Researcher: The target is the SEA domain of mouse uromodulin-like 1: DAQVFQVTIRIMDRNLTEQILDCSSGEFWNFSRQLFHEVQNSFPQAISDLYRQGRLRMQIVSLQAGSLVVTLRLTLQDPDFSVGVHTLTPMLPVLSVSNVFQVDQQRTFVQDWDE

The starting binder is this nanobody: QGQLVESGGGLVQPGGSLRLSCADAGDSSRILSMAWYRQAPGKERELVARIFFDGSTYYADFVKGRFTISRDNAKSTLYLQMNSLKPEDTAMYYCAREDIIALGDETIYWGQGTRVTVSA

Predicted structure:
Amino acid sequence: DAQVFQVTIRIMDRNLTEQILDCSSGEFWNFSRQLFHEVQNSFPQAISDLYRQGRLRMQIVSLQAGSLVVTLRLTLQDPDFSVGVHTLTPMLPVLSVSNVFQVDQQRTFVQDWDE
Amino acid sequence: QGQLVESGGGLVQPGGSLRLSCADAGDSSRILSMAWYRQAPGKERELVARIFFDGSTYYADFVKGRFTISRDNAKSTLYLQMNSLKPEDTAMYYCAREDIIALGDETIYWGQGTRVTVSA
Repeated sequence: DAQVFQVTIRIMDRNLTEQILDCSSGEFWNFSRQLFHEVQNSFPQAISDLYRQGRLRMQIVSLQAGSLVVTLRLTLQDPDFSVGVHTLTPMLPVLSVSNVFQVDQQRTFVQDWDE
Repeated sequence: QGQLVESGGGLVQPGGSLRLSCADAGDSSRILSMAWYRQAPGKERELVARIFFDGSTYYADFVKGRFTISRDNAKSTLYLQMNSLKPEDTAMYYCAREDIIALGDETIYWGQGTRVTVSA
């Protein structure tokens, strides 16, 4: 069975711009690549292994104002071990000390995917 | 549907080589990663190799250096070079594409597959 989680990240040193919303722009793709590198590097090892194996997929669902608020959807297919929000929360302090983004720790969180 | 088209499969003897190709007609600017998966009869589909937008790669343990994934960005084509083929490599091979942004239900696009048969 697939399990789906939401990761919300508030990035204080970036702003919502027309260029970052334009999926054909270099700004969008540079930001997205940096974001995915930082998020991937923040995963606990077991989660990182699932990602590399293709059993965890990561997607940007929205980019919103508030400096910049990113919503990611994480989809896990048939993990070999029990996964819940608690499995992912160790990624949050790692993101909070990123050298690439100034992450607002108080507005960055993981939750089960809402309907 | 017409976005991912695999080719290059066939019948080959053990120890032989094949090169699989996957033509990707879609907009390459959105690609997070592309991958080859395989499915042998009676088994679940499994990852063979993956290449990310930054060029980094991942290979399943069973590959053991025998296969090489690559992408020609100018031609929007994904390749899998398969050397030292074994009967255990007999399977349907699928090309897959994962985009950074996906709306709706689909997060990975799949091709129809190309058959690889390795037999004495």

How does it sit?

Modeller: All structures and binding outcomes here are computed, not measured. Numbering runs sequentially along each chain, without an antibody scheme, and residues are the binder's unless I call them the target's.

In CDR3, Ile100 nestles against the target's helical Trp29, Ser32 and Phe36 and its strand residue Ile60, while Glu98, Thr107 and Ile108 lie along target Arg57 and Gln59. CDR1 meets target Cys23, Trp29 and Phe36. CDR2 covers target Arg33 and Tyr51 through Gln53, with framework Leu47 alongside.

Researcher: Ala102 in CDR3 grazes target Gln59 and Ile60. What happens to affinity when A102E is introduced?

Modeller: Predicted affinity falls, so the starting design remains our baseline. No reliable pose emerges, but a longer, charged side chain may be hard to fit beside that strand.

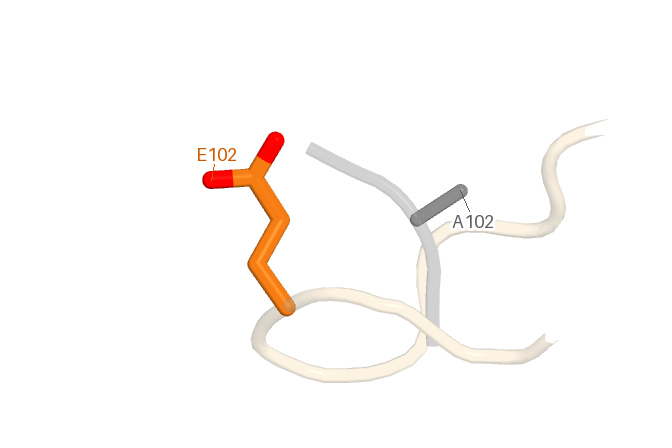
A102E, with the old binder overlaid on the new pose: the old side chain is gray and the new one orange, while target residues, otherwise blue, are too distant to draw. Only one of the repeated predictions is pictured each time, with dashes for its possible hydrogen bonds; the discussion ignores those that don't recur across predictions.

Researcher: Thr107 in CDR3 rests on target Gln59. Would one anticipate T107S binding less well than the baseline?

Modeller: No, comparable binding is anticipated, and threonine stays. Serine only brushes target Arg57 and Gln59, while CDR1's backbone hydrogen bonding moves from target Trp29 to Arg33. Threonine's methyl group seems to matter little.

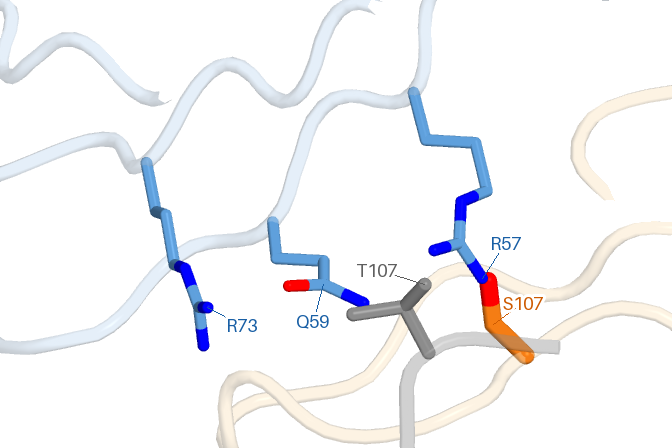
T107S beside target Arg57, Gln59 and Arg73.

Researcher: Ile100 contacts target Trp29, Ser32, Phe36 and Ile60. With I100M, would you call the candidate stronger or weaker?

Modeller: Slightly stronger in the prediction, and it becomes the baseline. Methionine lies against target Trp29, Ser32 and Arg33, and the backbone of binder Ser29 switches its hydrogen bond from target Trp29 to Arg33. A flexible, unbranched hydrophobic chain may follow the helix surface more easily.

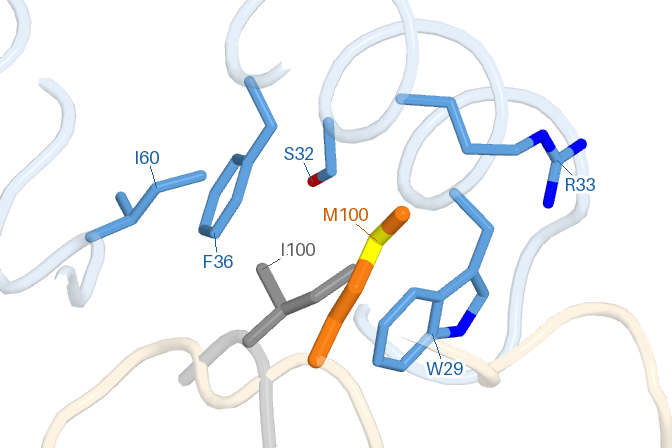
I100M among target Trp29, Ser32, Arg33, Phe36 and Ile60.

Researcher: So Ser29 in CDR1 now bonds to target Arg33 through its backbone. Predict the consequence of S29N for engagement.

Modeller: Stronger engagement is predicted, and the mutation is carried forward. Asparagine only skims target Trp29, but the backbones of Asp99 and Thr107 gain hydrogen bonds to target Gln59. The benefit may be indirect, through better seating of CDR3.

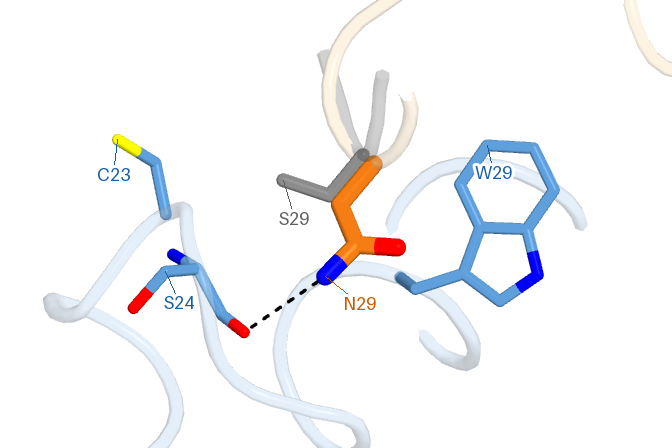
S29N near target Cys23, Ser24 and Trp29, with the old binder overlaid on the new pose.

Researcher: Given that light touch on target Trp29, could you assess whether N29L makes a better or worse binder?

Modeller: Neither; modelled binding stays comparable, and Asn29 is kept. Leucine leans on target Trp29 and its backbone bonds to target Arg33. Glu98 gains a salt bridge with target Arg57, but the backbone bonds to target Gln59 disappear. These changes may cancel, leaving similarly sized polar and nonpolar residues about equally suitable.

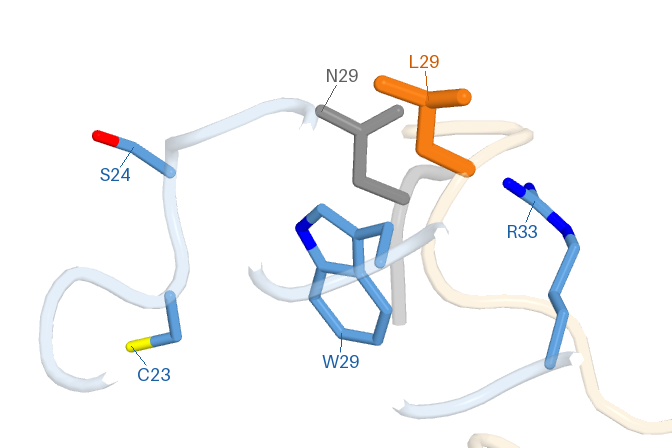
N29L near target Cys23, Ser24, Trp29 and Arg33.

Researcher: In the current baseline, Met100 touches target Trp29, Ser32, Arg33 and Phe36, and pairs backbone to backbone with target Ile60. What does M100Y do to affinity?

Modeller: Computed affinity falls sharply, so methionine stays. Tyrosine keeps the backbone pairing and contacts target Phe28, Ser32 and Phe36, but leaves target Trp29 and Arg33. Binder Phe53 also comes off target Arg33 and Phe36. The rigid ring probably fits poorly enough to disturb neighbouring packing.

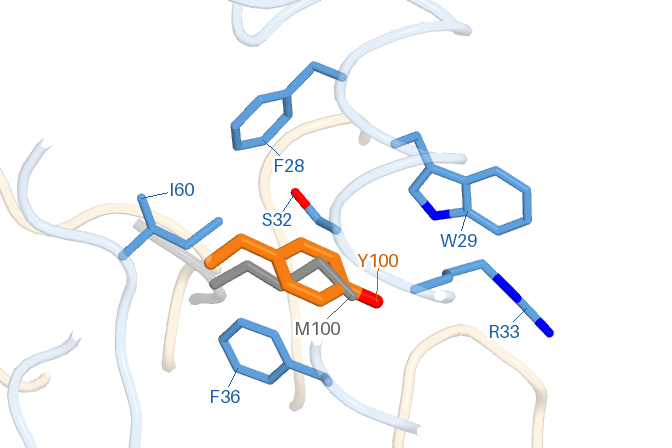
M100Y among target Phe28, Trp29, Ser32, Arg33, Phe36 and Ile60.

Researcher: Ile108 in CDR3 lies against target Arg57. Would you expect I108W to bind less well than the baseline?

Modeller: Yes, weaker binding is expected, though with some doubt, and isoleucine is retained. Tryptophan still meets target Arg57, and CDR1 gains contacts, but the backbone bonds to target Gln59 go, as does Met100's contact with target Trp29. The extra bulk may unsettle CDR3.

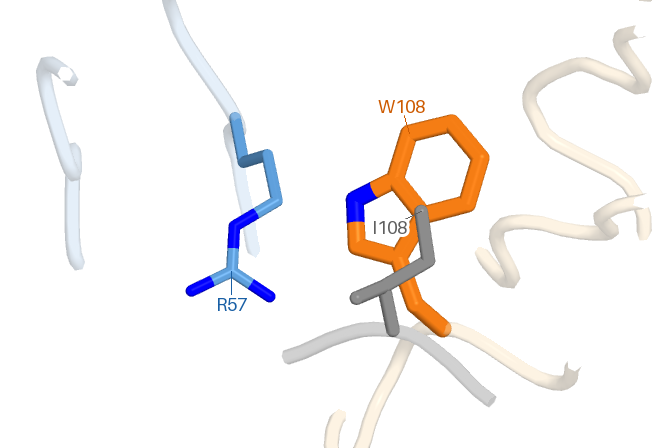
I108W beside target Arg57.

Researcher: Thr107 now hydrogen-bonds to target Arg57 and, through its backbone, to target Gln59. If T107S is made on this baseline, is the result stronger or weaker?

Modeller: Neither; predicted binding is comparable, so the baseline stands. Serine touches and hydrogen-bonds to target Gln59. Asp105 gains a salt bridge with target Arg73, while Asp99 loses its backbone bond to target Gln59. Either small hydroxyl residue apparently suits this polar strand surface.

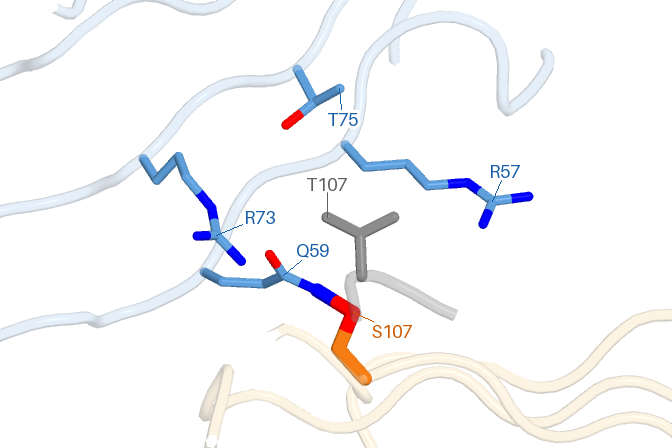
T107S with target Arg57, Gln59, Arg73 and Thr75.

Researcher: Phe53 in CDR2 sits against target Arg33, Phe36 and His37. What consequence do you predict for F53R?

Modeller: Much weaker engagement is predicted, and phenylalanine stays. The pose is too uncertain to describe. The mutation plausibly removes useful aromatic packing and brings a positive charge close to target Arg33.

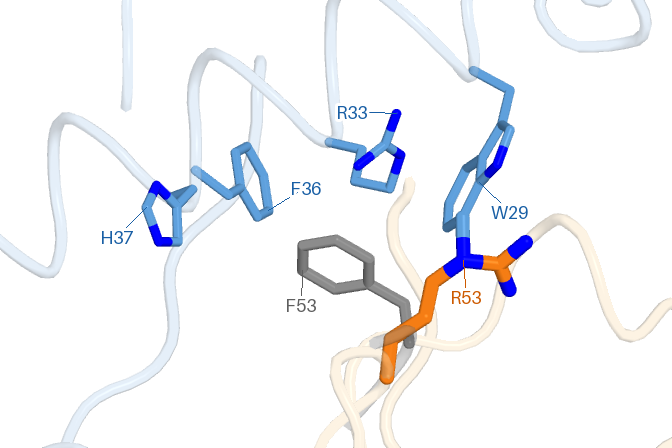
F53R with target Trp29, Arg33, Phe36 and His37.

Researcher: Asp99 in CDR3 bonds to target Gln59 through its backbone. Could you assess whether D99G gives a better or worse binder?

Modeller: A far worse binder, as modelled, and it is set aside with no dependable pose. Other candidates lose that bond without penalty, so the contact alone doesn't explain this. Glycine may leave the loop too flexible to hold its shape.

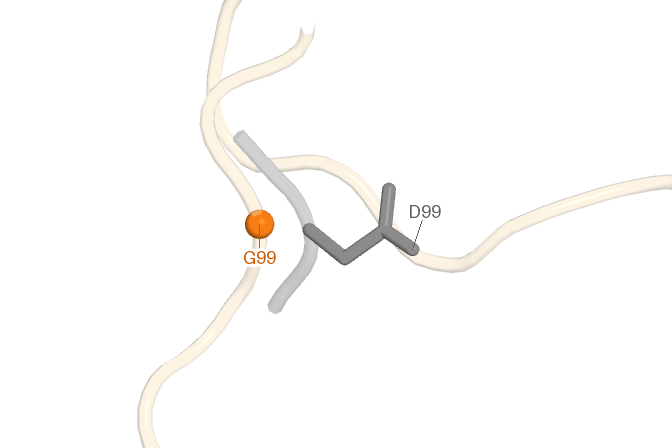
D99G, with the old binder overlaid on the new pose and no target residue near enough to draw.

Researcher: Arg50 in CDR2 hydrogen-bonds to the backbone of target Tyr51. What happens to affinity with R50V?

Modeller: Predicted affinity drops steeply, so arginine remains. The candidate's placement is unresolved, but valine is short and its side chain cannot donate a hydrogen bond. Arginine's long polar reach may be what this position needs.

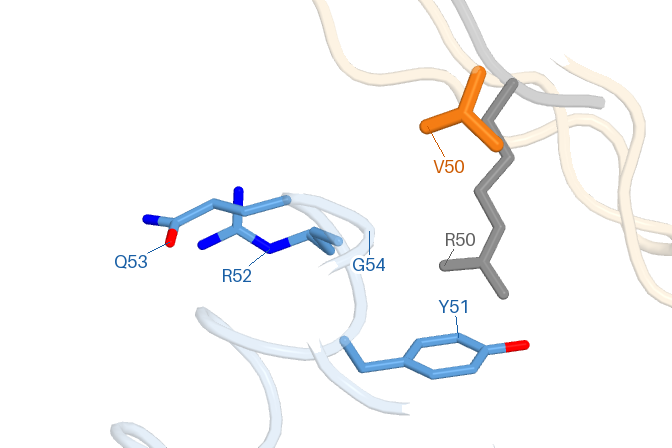
R50V with target Tyr51, Arg52, Gln53 and Gly54.

Researcher: Arg30 in CDR1 touches Cys23 in a target loop. Would one anticipate weaker binding from R30S?

Modeller: No, similar binding is anticipated, and the baseline is unchanged. Serine contacts target Phe28, and Asn29 bonds to the backbones of target Cys23 and Ser25. CDR3 meanwhile gives up contacts with target Trp29 and Gln59. CDR1 seems able to compensate by finding other partners.

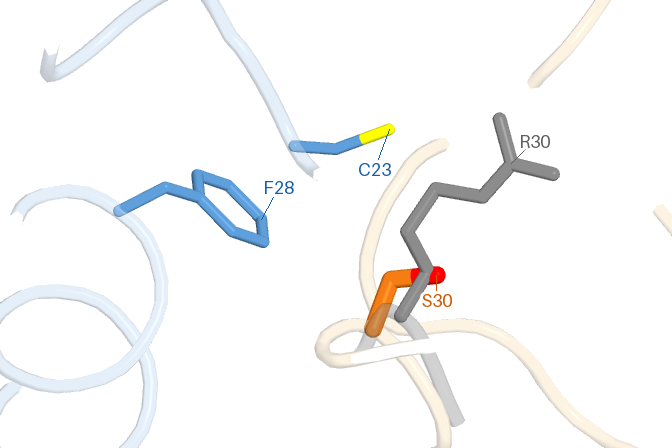
R30S near target Cys23 and Phe28.

Researcher: Met100 spans target Trp29, Ser32, Arg33 and Phe36, its backbone paired with target Ile60. Would you call the reversion M100I stronger or weaker?

Modeller: Weaker, by the prediction, so methionine is kept. The binder shifts, and isoleucine holds only target Ser32 and Arg33, without the backbone pairing. Phe53 also loses target Phe36. Branching near the backbone may hinder the fit, in line with the earlier preference for methionine.

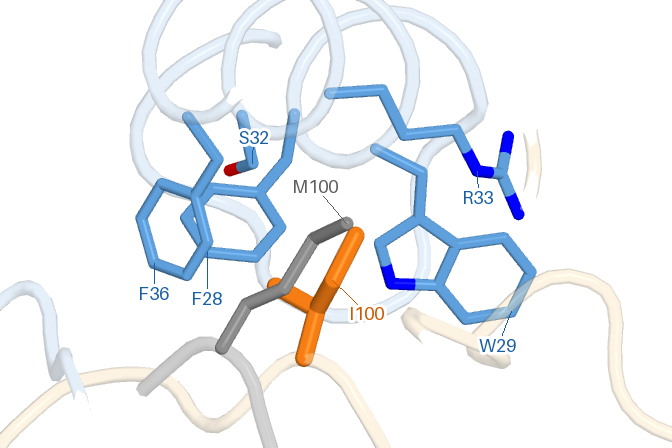
M100I among target Phe28, Trp29, Ser32, Arg33 and Phe36.

Researcher: From those same methionine contacts with the target's helix and strand, predict the consequence of M100W.

Modeller: Engagement is expected to be far weaker, and the mutation is dropped. Tryptophan reaches target Trp29, Arg33 and Phe36, but the pose moves, the pairing with target Ile60 breaks, and Leu47 leaves target Gln53. As with tyrosine, a bulky ring seems more than this site accommodates.

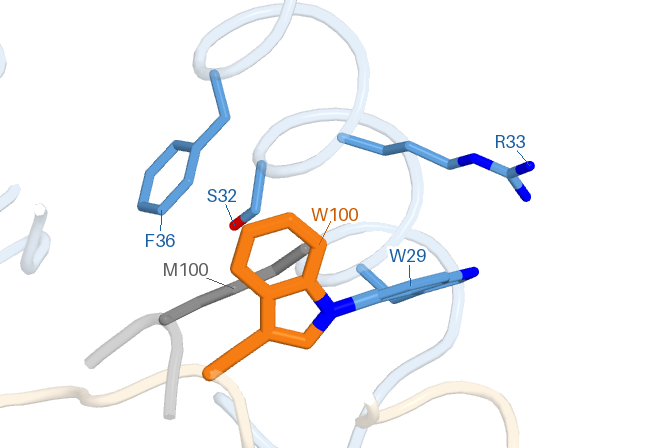
M100W among target Trp29, Ser32, Arg33 and Phe36.

Researcher: Glu98 in CDR3 rests on target Arg57 and hydrogen-bonds to the backbone of target Met58. Could you assess whether E98D makes the binder better or worse?

Modeller: A better binder is predicted, and it becomes the baseline. Aspartate stays against target Arg57 without the bond to target Met58. Arg50's bond to target Tyr51 and Asp99's to target Gln59 also go, so these changes don't explain the gain. Perhaps the shorter acid fits more easily while keeping negative charge near the target's arginine.

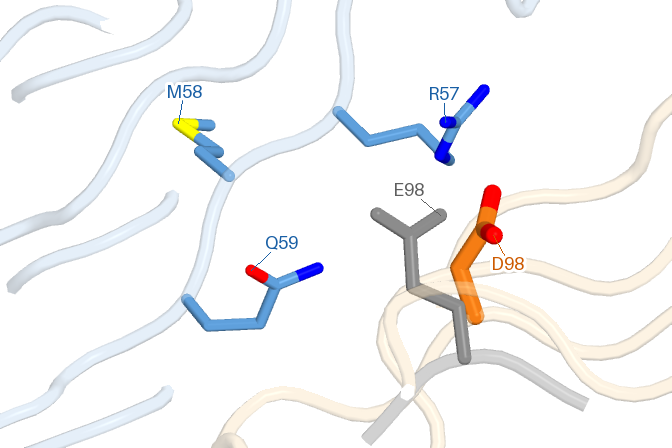
E98D beside target Arg57, Met58 and Gln59.

Researcher: With Asp98 against target Arg57, what happens to affinity when D98W is introduced?

Modeller: Computed affinity falls a long way, and aspartate stays. Tryptophan still contacts target Arg57, but the binder is repositioned. Met100 loses its pairing with target Ile60, Ile101 leaves target Phe28, and Ala102 leaves target Gln59. A large neutral ring probably pries CDR3 from the strand.

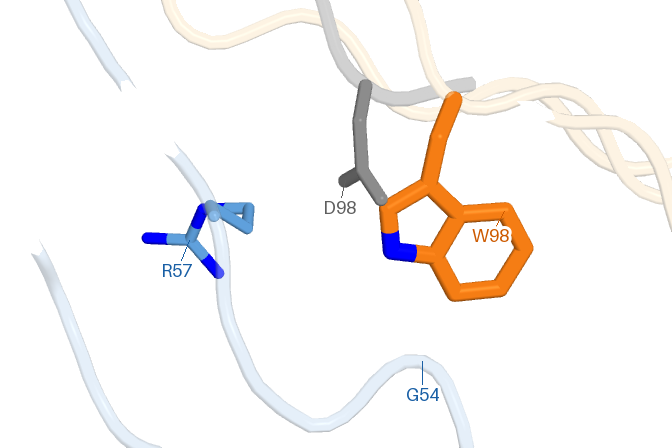
D98W near target Gly54 and Arg57.

Researcher: Which design comes out best overall?

Modeller: S29N/E98D/I100M, which has a confidently modelled interface and is predicted to bind far better than the start: QGQLVESGGGLVQPGGSLRLSCADAGDSNRILSMAWYRQAPGKERELVARIFFDGSTYYADFVKGRFTISRDNAKSTLYLQMNSLKPEDTAMYYCARDDMIALGDETIYWGQGTRVTVSA

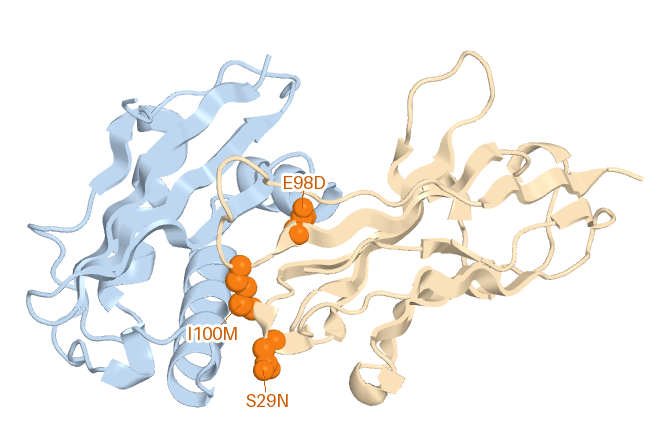
The whole final complex, with the target pale blue, the binder pale orange and the side chains that differ from the start as orange spheres.

Researcher: What does this target want from a binder?

Modeller: The predictions favor a CDR3 that bridges helix and strand, with the backbones of Met100 and Ala102 paired to target Ile60. Position 100 does best with flexible, hydrophobic methionine across target Trp29, Ser32, Arg33 and Phe36. Position 98 prefers a short acid beside target Arg57. In CDR2, the predictions favor aromatic Phe53 against target Arg33, Phe36 and His37, and long, polar Arg50, which in the final design bonds to the backbone of target Arg52.

The edges look more forgiving. Position 29 favors asparagine over serine, with leucine comparable to asparagine, and positions 30 and 107 tolerate serine.

The predictions argue against large rings at 98 and 100, and probably at 108, and against glycine at 99, glutamate at 102, arginine at 53 and valine at 50. Above all, they favor side chains that let CDR3 stay seated along the target's strand.